# Shaping a minibinder against a GIY-YIG nuclease family protein

The target is a GIY-YIG nuclease family protein, from a group of enzymes known for cutting DNA. The sequence used here may represent just one domain of it.

Target sequence: MKSTAQDTNINPSKYHFVYILQCRDGSFYTGYAVNIEHRLREHQRGRGSKYVRSRLPVKLVYYEVYTSKESAMSREAEIKKMPRKKKEELIKNSGVRSQNSE

The site centers on an exposed β-strand of the target, along with neighboring loops and helices. The binder is a 76-residue miniprotein.

Starting design: HLIRVHVIIRVPPDEEVPKPRVINIEREYPPGARLPSKRAVIDDAIREAAEILGMSEAELRALLRSGVNTIEYRVN

Co-folded model of the target and the binder:
Amino acid sequence: MKSTAQDTNINPSKYHFVYILQCRDGSFYTGYAVNIEHRLREHQRGRGSKYVRSRLPVKLVYYEVYTSKESAMSREAEIKKMPRKKKEELIKNSGVRSQNSE
Amino acid sequence: HLIRVHVIIRVPPDEEVPKPRVINIEREYPPGARLPSKRAVIDDAIREAAEILGMSEAELRALLRSGVNTIEYRVN
């Protein structure tokens, strides 16, 4: 019924996205997609996961791209298990200089 | 067995995309092959990352210069 390509784009992607949404209640949702723009639109229109649907609106706050599905799925599982503070570090610290008001 | 090189590109937020992004580019080389230089592999990975992100290489390089620890190179 629902294809594994619910997040499929027009061209099959060689890239695999692992992402974090921040939900209305401040909670984080971790997901996987081959077409992150399409998947984000699905979430925002209430067509995504039930967790996200009950907590709209959502904001994409972080993502990682992989050239291997296995690497992406392993990373998704790893991020899902992270405590909130660790996820906040990912969102805050990737590539960012920490020189404001500190 | 193959030699795997990983280039991890941590793209800081900018005015257009106010969120961080991480691009993981993997390359494989045959055993016994001469590897390209580290600089050549990183340059190639930056070019591919720019394509993924939909920006020019120059724009991506400017973003990477504005960040910290934005490029990581690993050989397995």
């Amino acid at each position: 019924m629902k294809s594994t390509a619910q997040d499929t784009n027009i061209n099959p992607s060689k890239y695999h996205f692992v992402y974090i949404l921040q939900c209305r209640d401040g909670s984080f949702y971790t997901g996987y997609a081959v077409n992150i723009e399409h998947r984000l639109r699905e979430h925002q229109r209430g067509r995504g996961s039930k967790y996200v649907r009950s907590r709209l609106p959502v904001k994409l706050v972080y993502y990682e791209v992989y050239t291997s599905k296995e690497s992406a799925m392993s990373r998704e599982a790893e991020i899902k298990k992270m405590p909130r503070k660790k996820k906040e570090e990912l969102i805050k610290n990737s590539g960012v200089r920490s020189q404001n008001s500190e | 067995h193959l030699i795997r090189v990983h280039v991890i590109i941590r793209v800081p937020p900018d005015e257009e995309v106010p969120k961080p992004r991480v691009i993981n580019i993997e390359r494989e080389y045959p055993p016994g092959a001469r590897l390209p230089s580290k600089r050549a592999v990183i340059d190639d990975a930056i070019r591919e990352a720019a394509e993924i992100l939909g920006m020019s290489e120059a724009e991506l390089r400017a973003l990477l210069r504005s960040g910290v620890n934005t490029i990581e190179y690993r050989v397995n």

In the starting model, the binder's second strand pairs with the target strand that runs from L60 to Y66. A binder loop leads into this pairing, and the binder's first helix lies against the target's K14, Y15 and V65.

All structures and outcomes here come from computational predictions, not from measurements of binding. Each mutant is made from the working design, meaning the best so far, and is compared with it.

## The first helix and the paired strand

The first mutant is V11->I + E48->Y. The binder's V11, in its first strand, only grazes target S94. E48, in the first helix, forms a salt bridge with target K14 and both hydrogen-bonds to and rests on Y15. The modelled interface comes out about even, and neither replacement is kept. Y48 lies against target K14 and Y15 in a shifted pose, so aromatic packing may make up for the lost polar bonds.

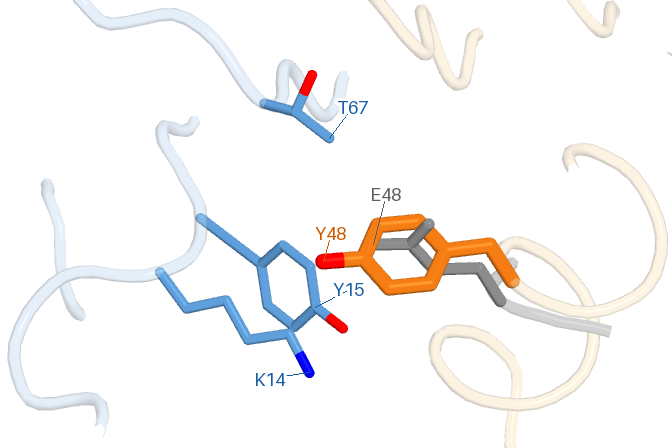
E48->Y beside target K14, Y15 and T67, with the old side chain in gray, the new one in orange and target residues in blue. These views use one predicted model apiece and draw its polar contacts as dashes; the discussion ignores those that don't recur across predictions.

E26->L replaces a glutamate in the binder's second strand that hydrogen-bonds to target S71. The result is a large predicted loss. Leucine makes a backbone hydrogen bond to target T67, but the S71 bond is gone, as is one from binder N24 to the backbone of target V65. A hydrocarbon side chain cannot accept a hydrogen bond from serine, which probably loosens this end of the strand.

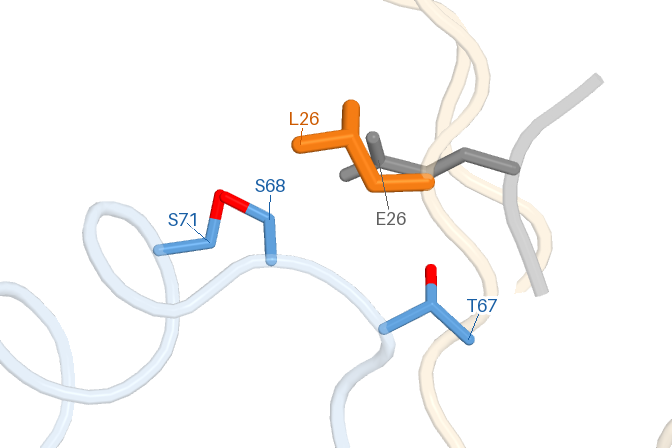
E26->L with target T67, S68 and S71.

K19->E + E26->Y changes the same partner of target S71, together with a binder loop lysine that lies across target L60, V61 and Y63. The pair is predicted to destabilize the complex severely. No reliable pose emerges, so there are no new contacts to inspect, and either replacement could be responsible.

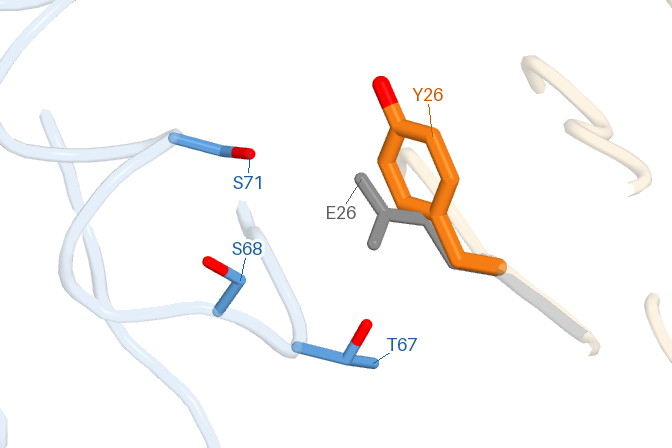
E26->Y, laid onto the working design's pose, near target T67, S68 and S71.

I23->V + N24->M alters the middle of the binder's paired strand. I23 rests on target V65, while N24 packs against Y66 and uses both its backbone and its side chain to bond to the V65 backbone. This mutant is inferior by the score. M24 keeps the Y66 contact and pairs with the backbones of target V65 and T67, but it has no amide, and the shorter V23 hardly reaches V65. The missing side-chain bond and the thinner packing may both contribute.

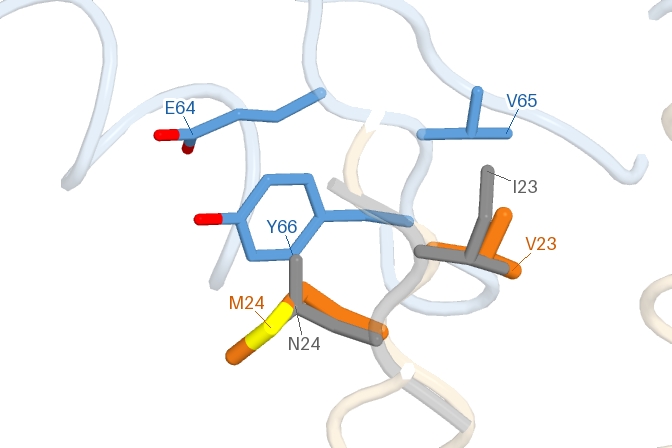
N24->M and I23->V opposite target E64, V65 and Y66.

E26->I trades the binder's hydrogen-bond partner for target S71 for a branched residue that generally suits β-strands. The modelled interface deteriorates sharply. The pose moves, with I26 now pairing with target V65 and touching Y66, and binder N24 loses its side-chain bond to V65. As with leucine, removing the polar anchor seems to unsettle the strand, which here appears to slide along its partner.

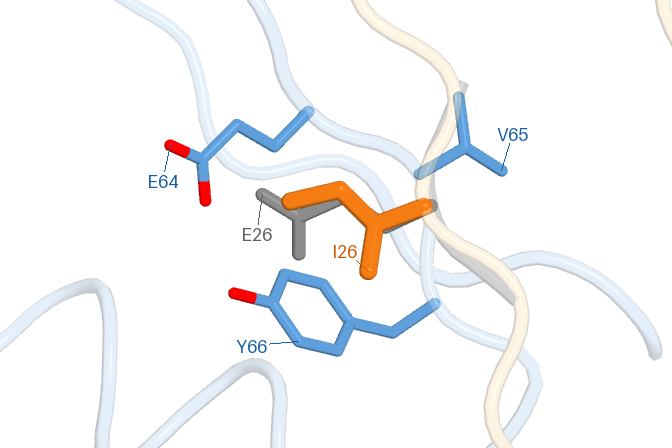
E26->I near target E64, V65 and Y66, with the old binder laid onto the new pose.

In E26->P + R65->I, the bond to target S71 is again involved, while the binder's R65, in its second helix, has no lasting target contact. Binding is predicted to diminish greatly, and the binder cannot be placed with confidence. Proline fits strands poorly and cannot bond to the serine through its side chain. That makes it the likelier cause, though the two replacements are not tested apart.

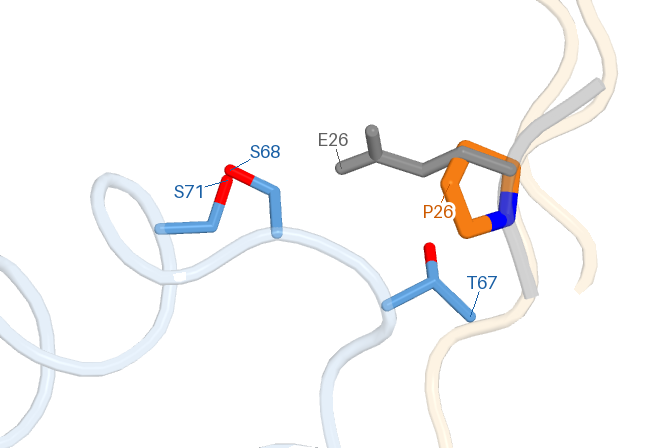
E26->P, superimposed on the working design's pose, beside target T67, S68 and S71.

N24->P replaces the binder asparagine that bonds to target V65 and leans on Y66. The mutant is far inferior by the score and has no dependable pose. Methionine at this position could still pair through its backbone. Proline lacks the backbone NH as well as the side-chain amide, so it probably disrupts the pairing itself.

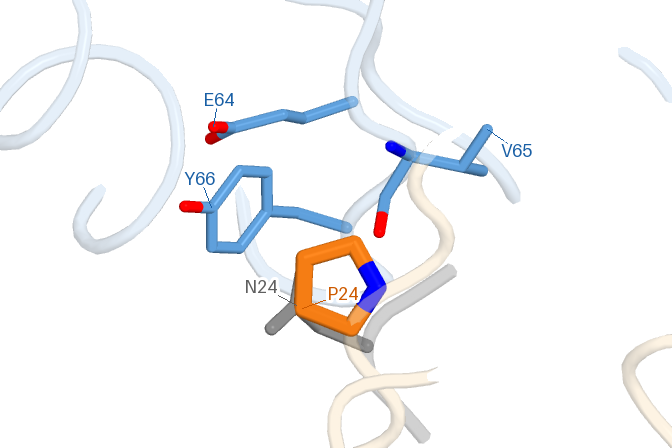
N24->P with target E64, V65 and Y66.

E48->K + I52->M returns to the binder's first helix, where E48 engages target K14 and Y15, and I52 sits against Y15 and V65. A heavy predicted loss follows, with the binder's placement left uncertain. Lysine may repel target K14, and flexible methionine may fill the hydrophobic patch less neatly, but their effects cannot be separated. The starting sequence remains the working design.

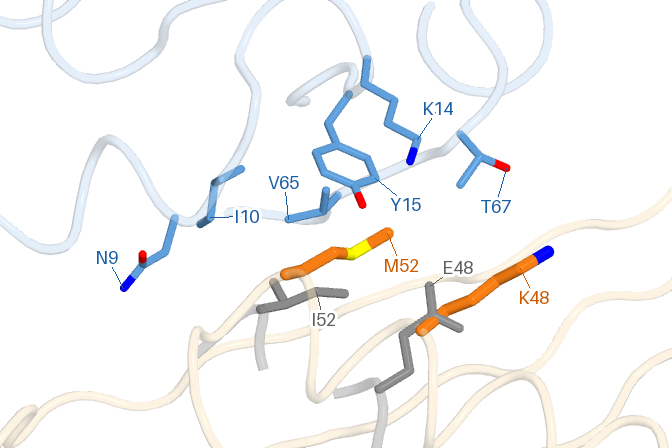
I52->M and E48->K with target N9, I10, K14, Y15, V65 and T67.

## The loop and the entrance to the strand

P12->V replaces a binder loop proline that rests on target G95. It is predicted to stabilize the complex, and this mutant becomes the working design. V12 itself makes no persistent contact. Instead the pose shifts: binder P13 meets target N93, and binder P20 leaves target S94 for Y63 and V65, while binder K19 and R21 give up packing against target L60 and Y63, respectively. Removing proline's rigid ring may let the loop settle more comfortably.

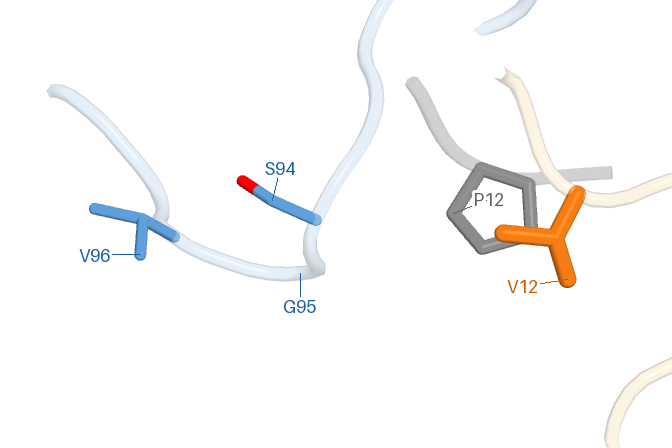
P12->V beside target S94, G95 and V96.

R21->I sits at the start of the binder's paired strand. In the working design, the arginine packs against target Y62, pairs with the Y63 backbone and hydrogen-bonds to the backbones of L90 and I91. The replacement is predicted to destabilize the complex strongly. Isoleucine touches target Y62 and S94 in an altered pose, but makes none of those bonds. It probably lacks the reach and the hydrogen-bond donors needed to engage the target's helix.

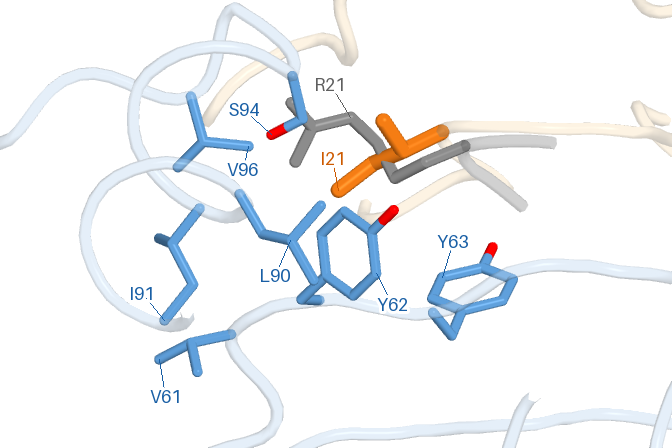
R21->I among target V61, Y62, Y63, L90, I91, S94 and V96.

P18->Y + V22->Y adds two aromatic rings to the binder. P18, in the loop, only brushes target Y63, while V22, in the strand, touches E64 and pairs with V65. The modelled interface deteriorates. Y22 keeps valine's contacts and Y18 gains a backbone bond to target Y63, but the pose changes and binder R21 lets go of target L90 and I91. The extra bulk may cost more nearby than it gains locally.

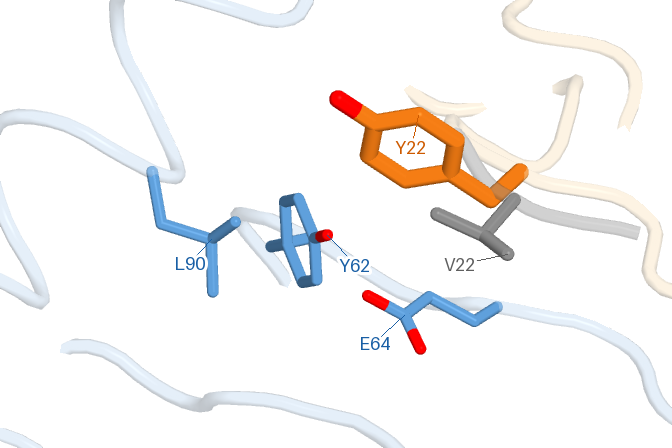
V22->Y with target Y62, E64 and L90.

H6->Y + K19->F changes two binder residues that are only lightly engaged in the working design: H6, in the first strand, skims target S71, and K19 skims Y63. The mutant is superior by the score, and both replacements carry forward. Y6 has no steady partner, whereas F19 spreads over target L60, V61 and Y63. Binder P20 moves onto target Y62 and I91 and pairs with the Y63 backbone. A nonpolar ring covering a hydrophobic patch is a plausible explanation, although this mutant does not isolate it.

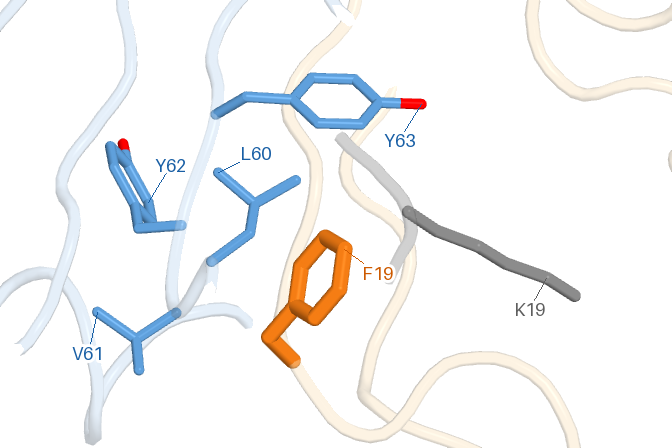
K19->F beside target L60, V61, Y62 and Y63, with the old binder laid onto the new pose.

F19->W + L53->V enlarges the binder ring lying on that patch and shortens a first-helix leucine that just reaches target Y63. Together they are predicted to diminish binding. W19 only grazes Y63, and V53 has no regular contact. Binder P20 loses its recently gained contacts as the pose shifts, and a new salt bridge from binder R4 to target E70 does not compensate. Tryptophan may be too large to sit as phenylalanine does, though the shortened leucine could also matter.

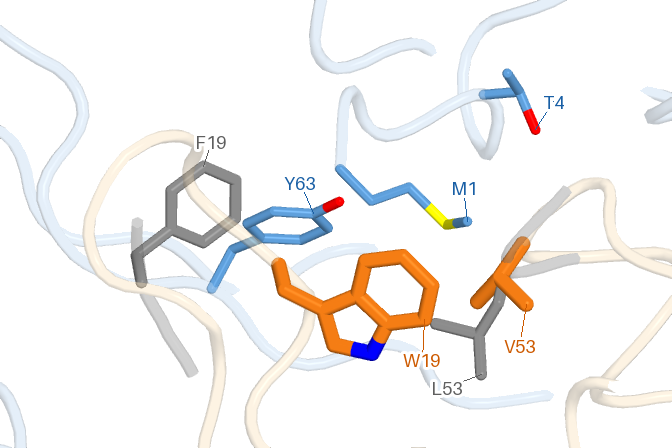
F19->W and L53->V with target M1, T4 and Y63, the old binder overlaid on the new pose.

## The outer strands and the surface around target Y63

Y6->H + I71->L restores the histidine in the binder's first strand and changes a residue in its third. Neither old side chain has a consistent target contact. The prediction is essentially unchanged, so the working design keeps Y6 and I71. The new residues also make no steady contact, and binder P20 loses its backbone bond to target Y63 at no evident cost. This points to F19 as the likely source of the earlier predicted gain.

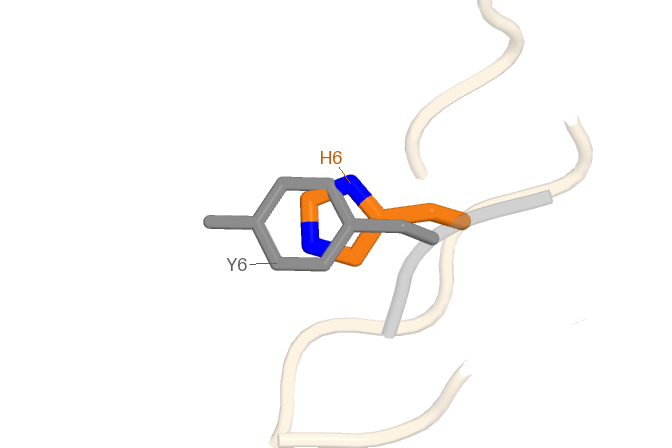
Y6->H, with no target residue close enough to be drawn.

I52->Y replaces the binder helix residue that now nestles against target Y15, F17 and V65. The predicted loss is large. Tyrosine retains all three partners and even adds a hydrogen bond to target Y63, so the contacts alone do not explain the result. The pose does shift, suggesting that the ring may be too bulky for this space.

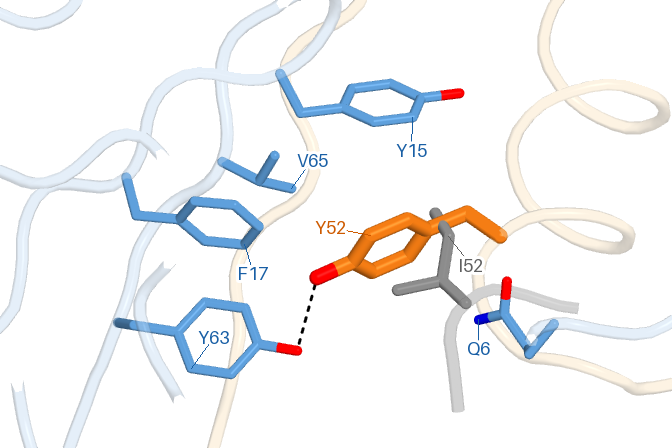
I52->Y among target Q6, Y15, F17, Y63 and V65.

R21->F revisits the binder arginine, which in the current pose lies against target Y63. This mutant is inferior by the score and is set aside. Phenylalanine keeps that contact, binder V12 reaches target S94, and binder P20 loses its backbone bond to Y63. That bond was lost without penalty before, so the cause is unclear. With both isoleucine and phenylalanine faring worse, the position may prefer a long, flexible, polar side chain.

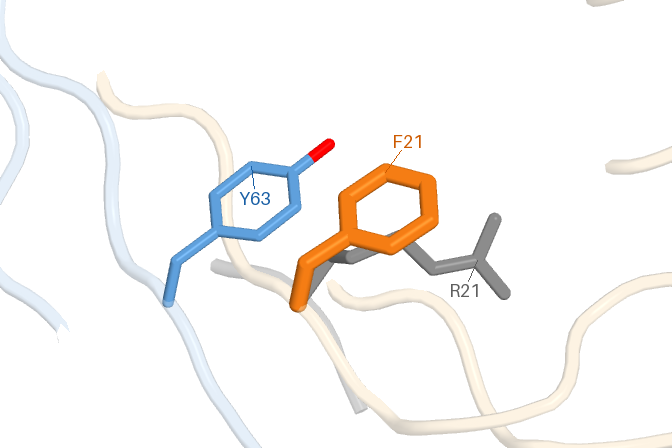
R21->F next to target Y63.

## The whole interface

The best design overall carries H6->Y + P12->V + K19->F. It is far superior to the start by the score, and its interface is predicted with confidence.

Final design: HLIRVYVIIRVVPDEEVPFPRVINIEREYPPGARLPSKRAVIDDAIREAAEILGMSEAELRALLRSGVNTIEYRVN

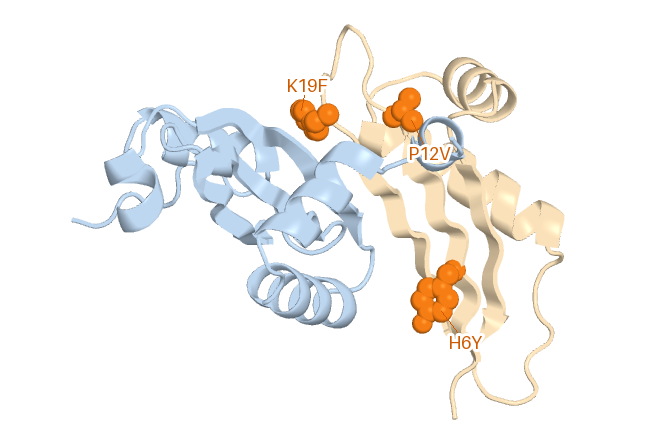
The final complex, with the target in pale blue, the binder in pale orange and the side chains that differ from the start as orange spheres.

The predictions favor a binder that extends the target's sheet, with binder V22 and N24 pairing along target Y63, V65 and T67. Polar side chains appear to hold that strand in place: asparagine at binder position 24 bonds to the backbone of target V65, and glutamate at 26 to target S71. Every mutant that replaces E26 or puts proline in this strand brings a large predicted loss.

In the binder's loop, the models favor valine over proline at 12, and phenylalanine at 19 to cover target L60, V61 and Y63. Nearby, at binder position 21, they prefer arginine to the hydrophobic residues tried. On the binder's helix, they favor a compact isoleucine at 52 against target Y15, F17 and V65. Position 48 seems to accept glutamate or tyrosine, while a positive charge there, facing target K14, looks risky.

Extra bulk is best treated with caution. Tyrosine at binder position 52 is strongly disfavored, and the double mutants with tryptophan at 19 or tyrosine at 22 also fall behind. The predictions favor side chains that cover the target's hydrophobic patches while leaving the paired strand and its polar anchors intact.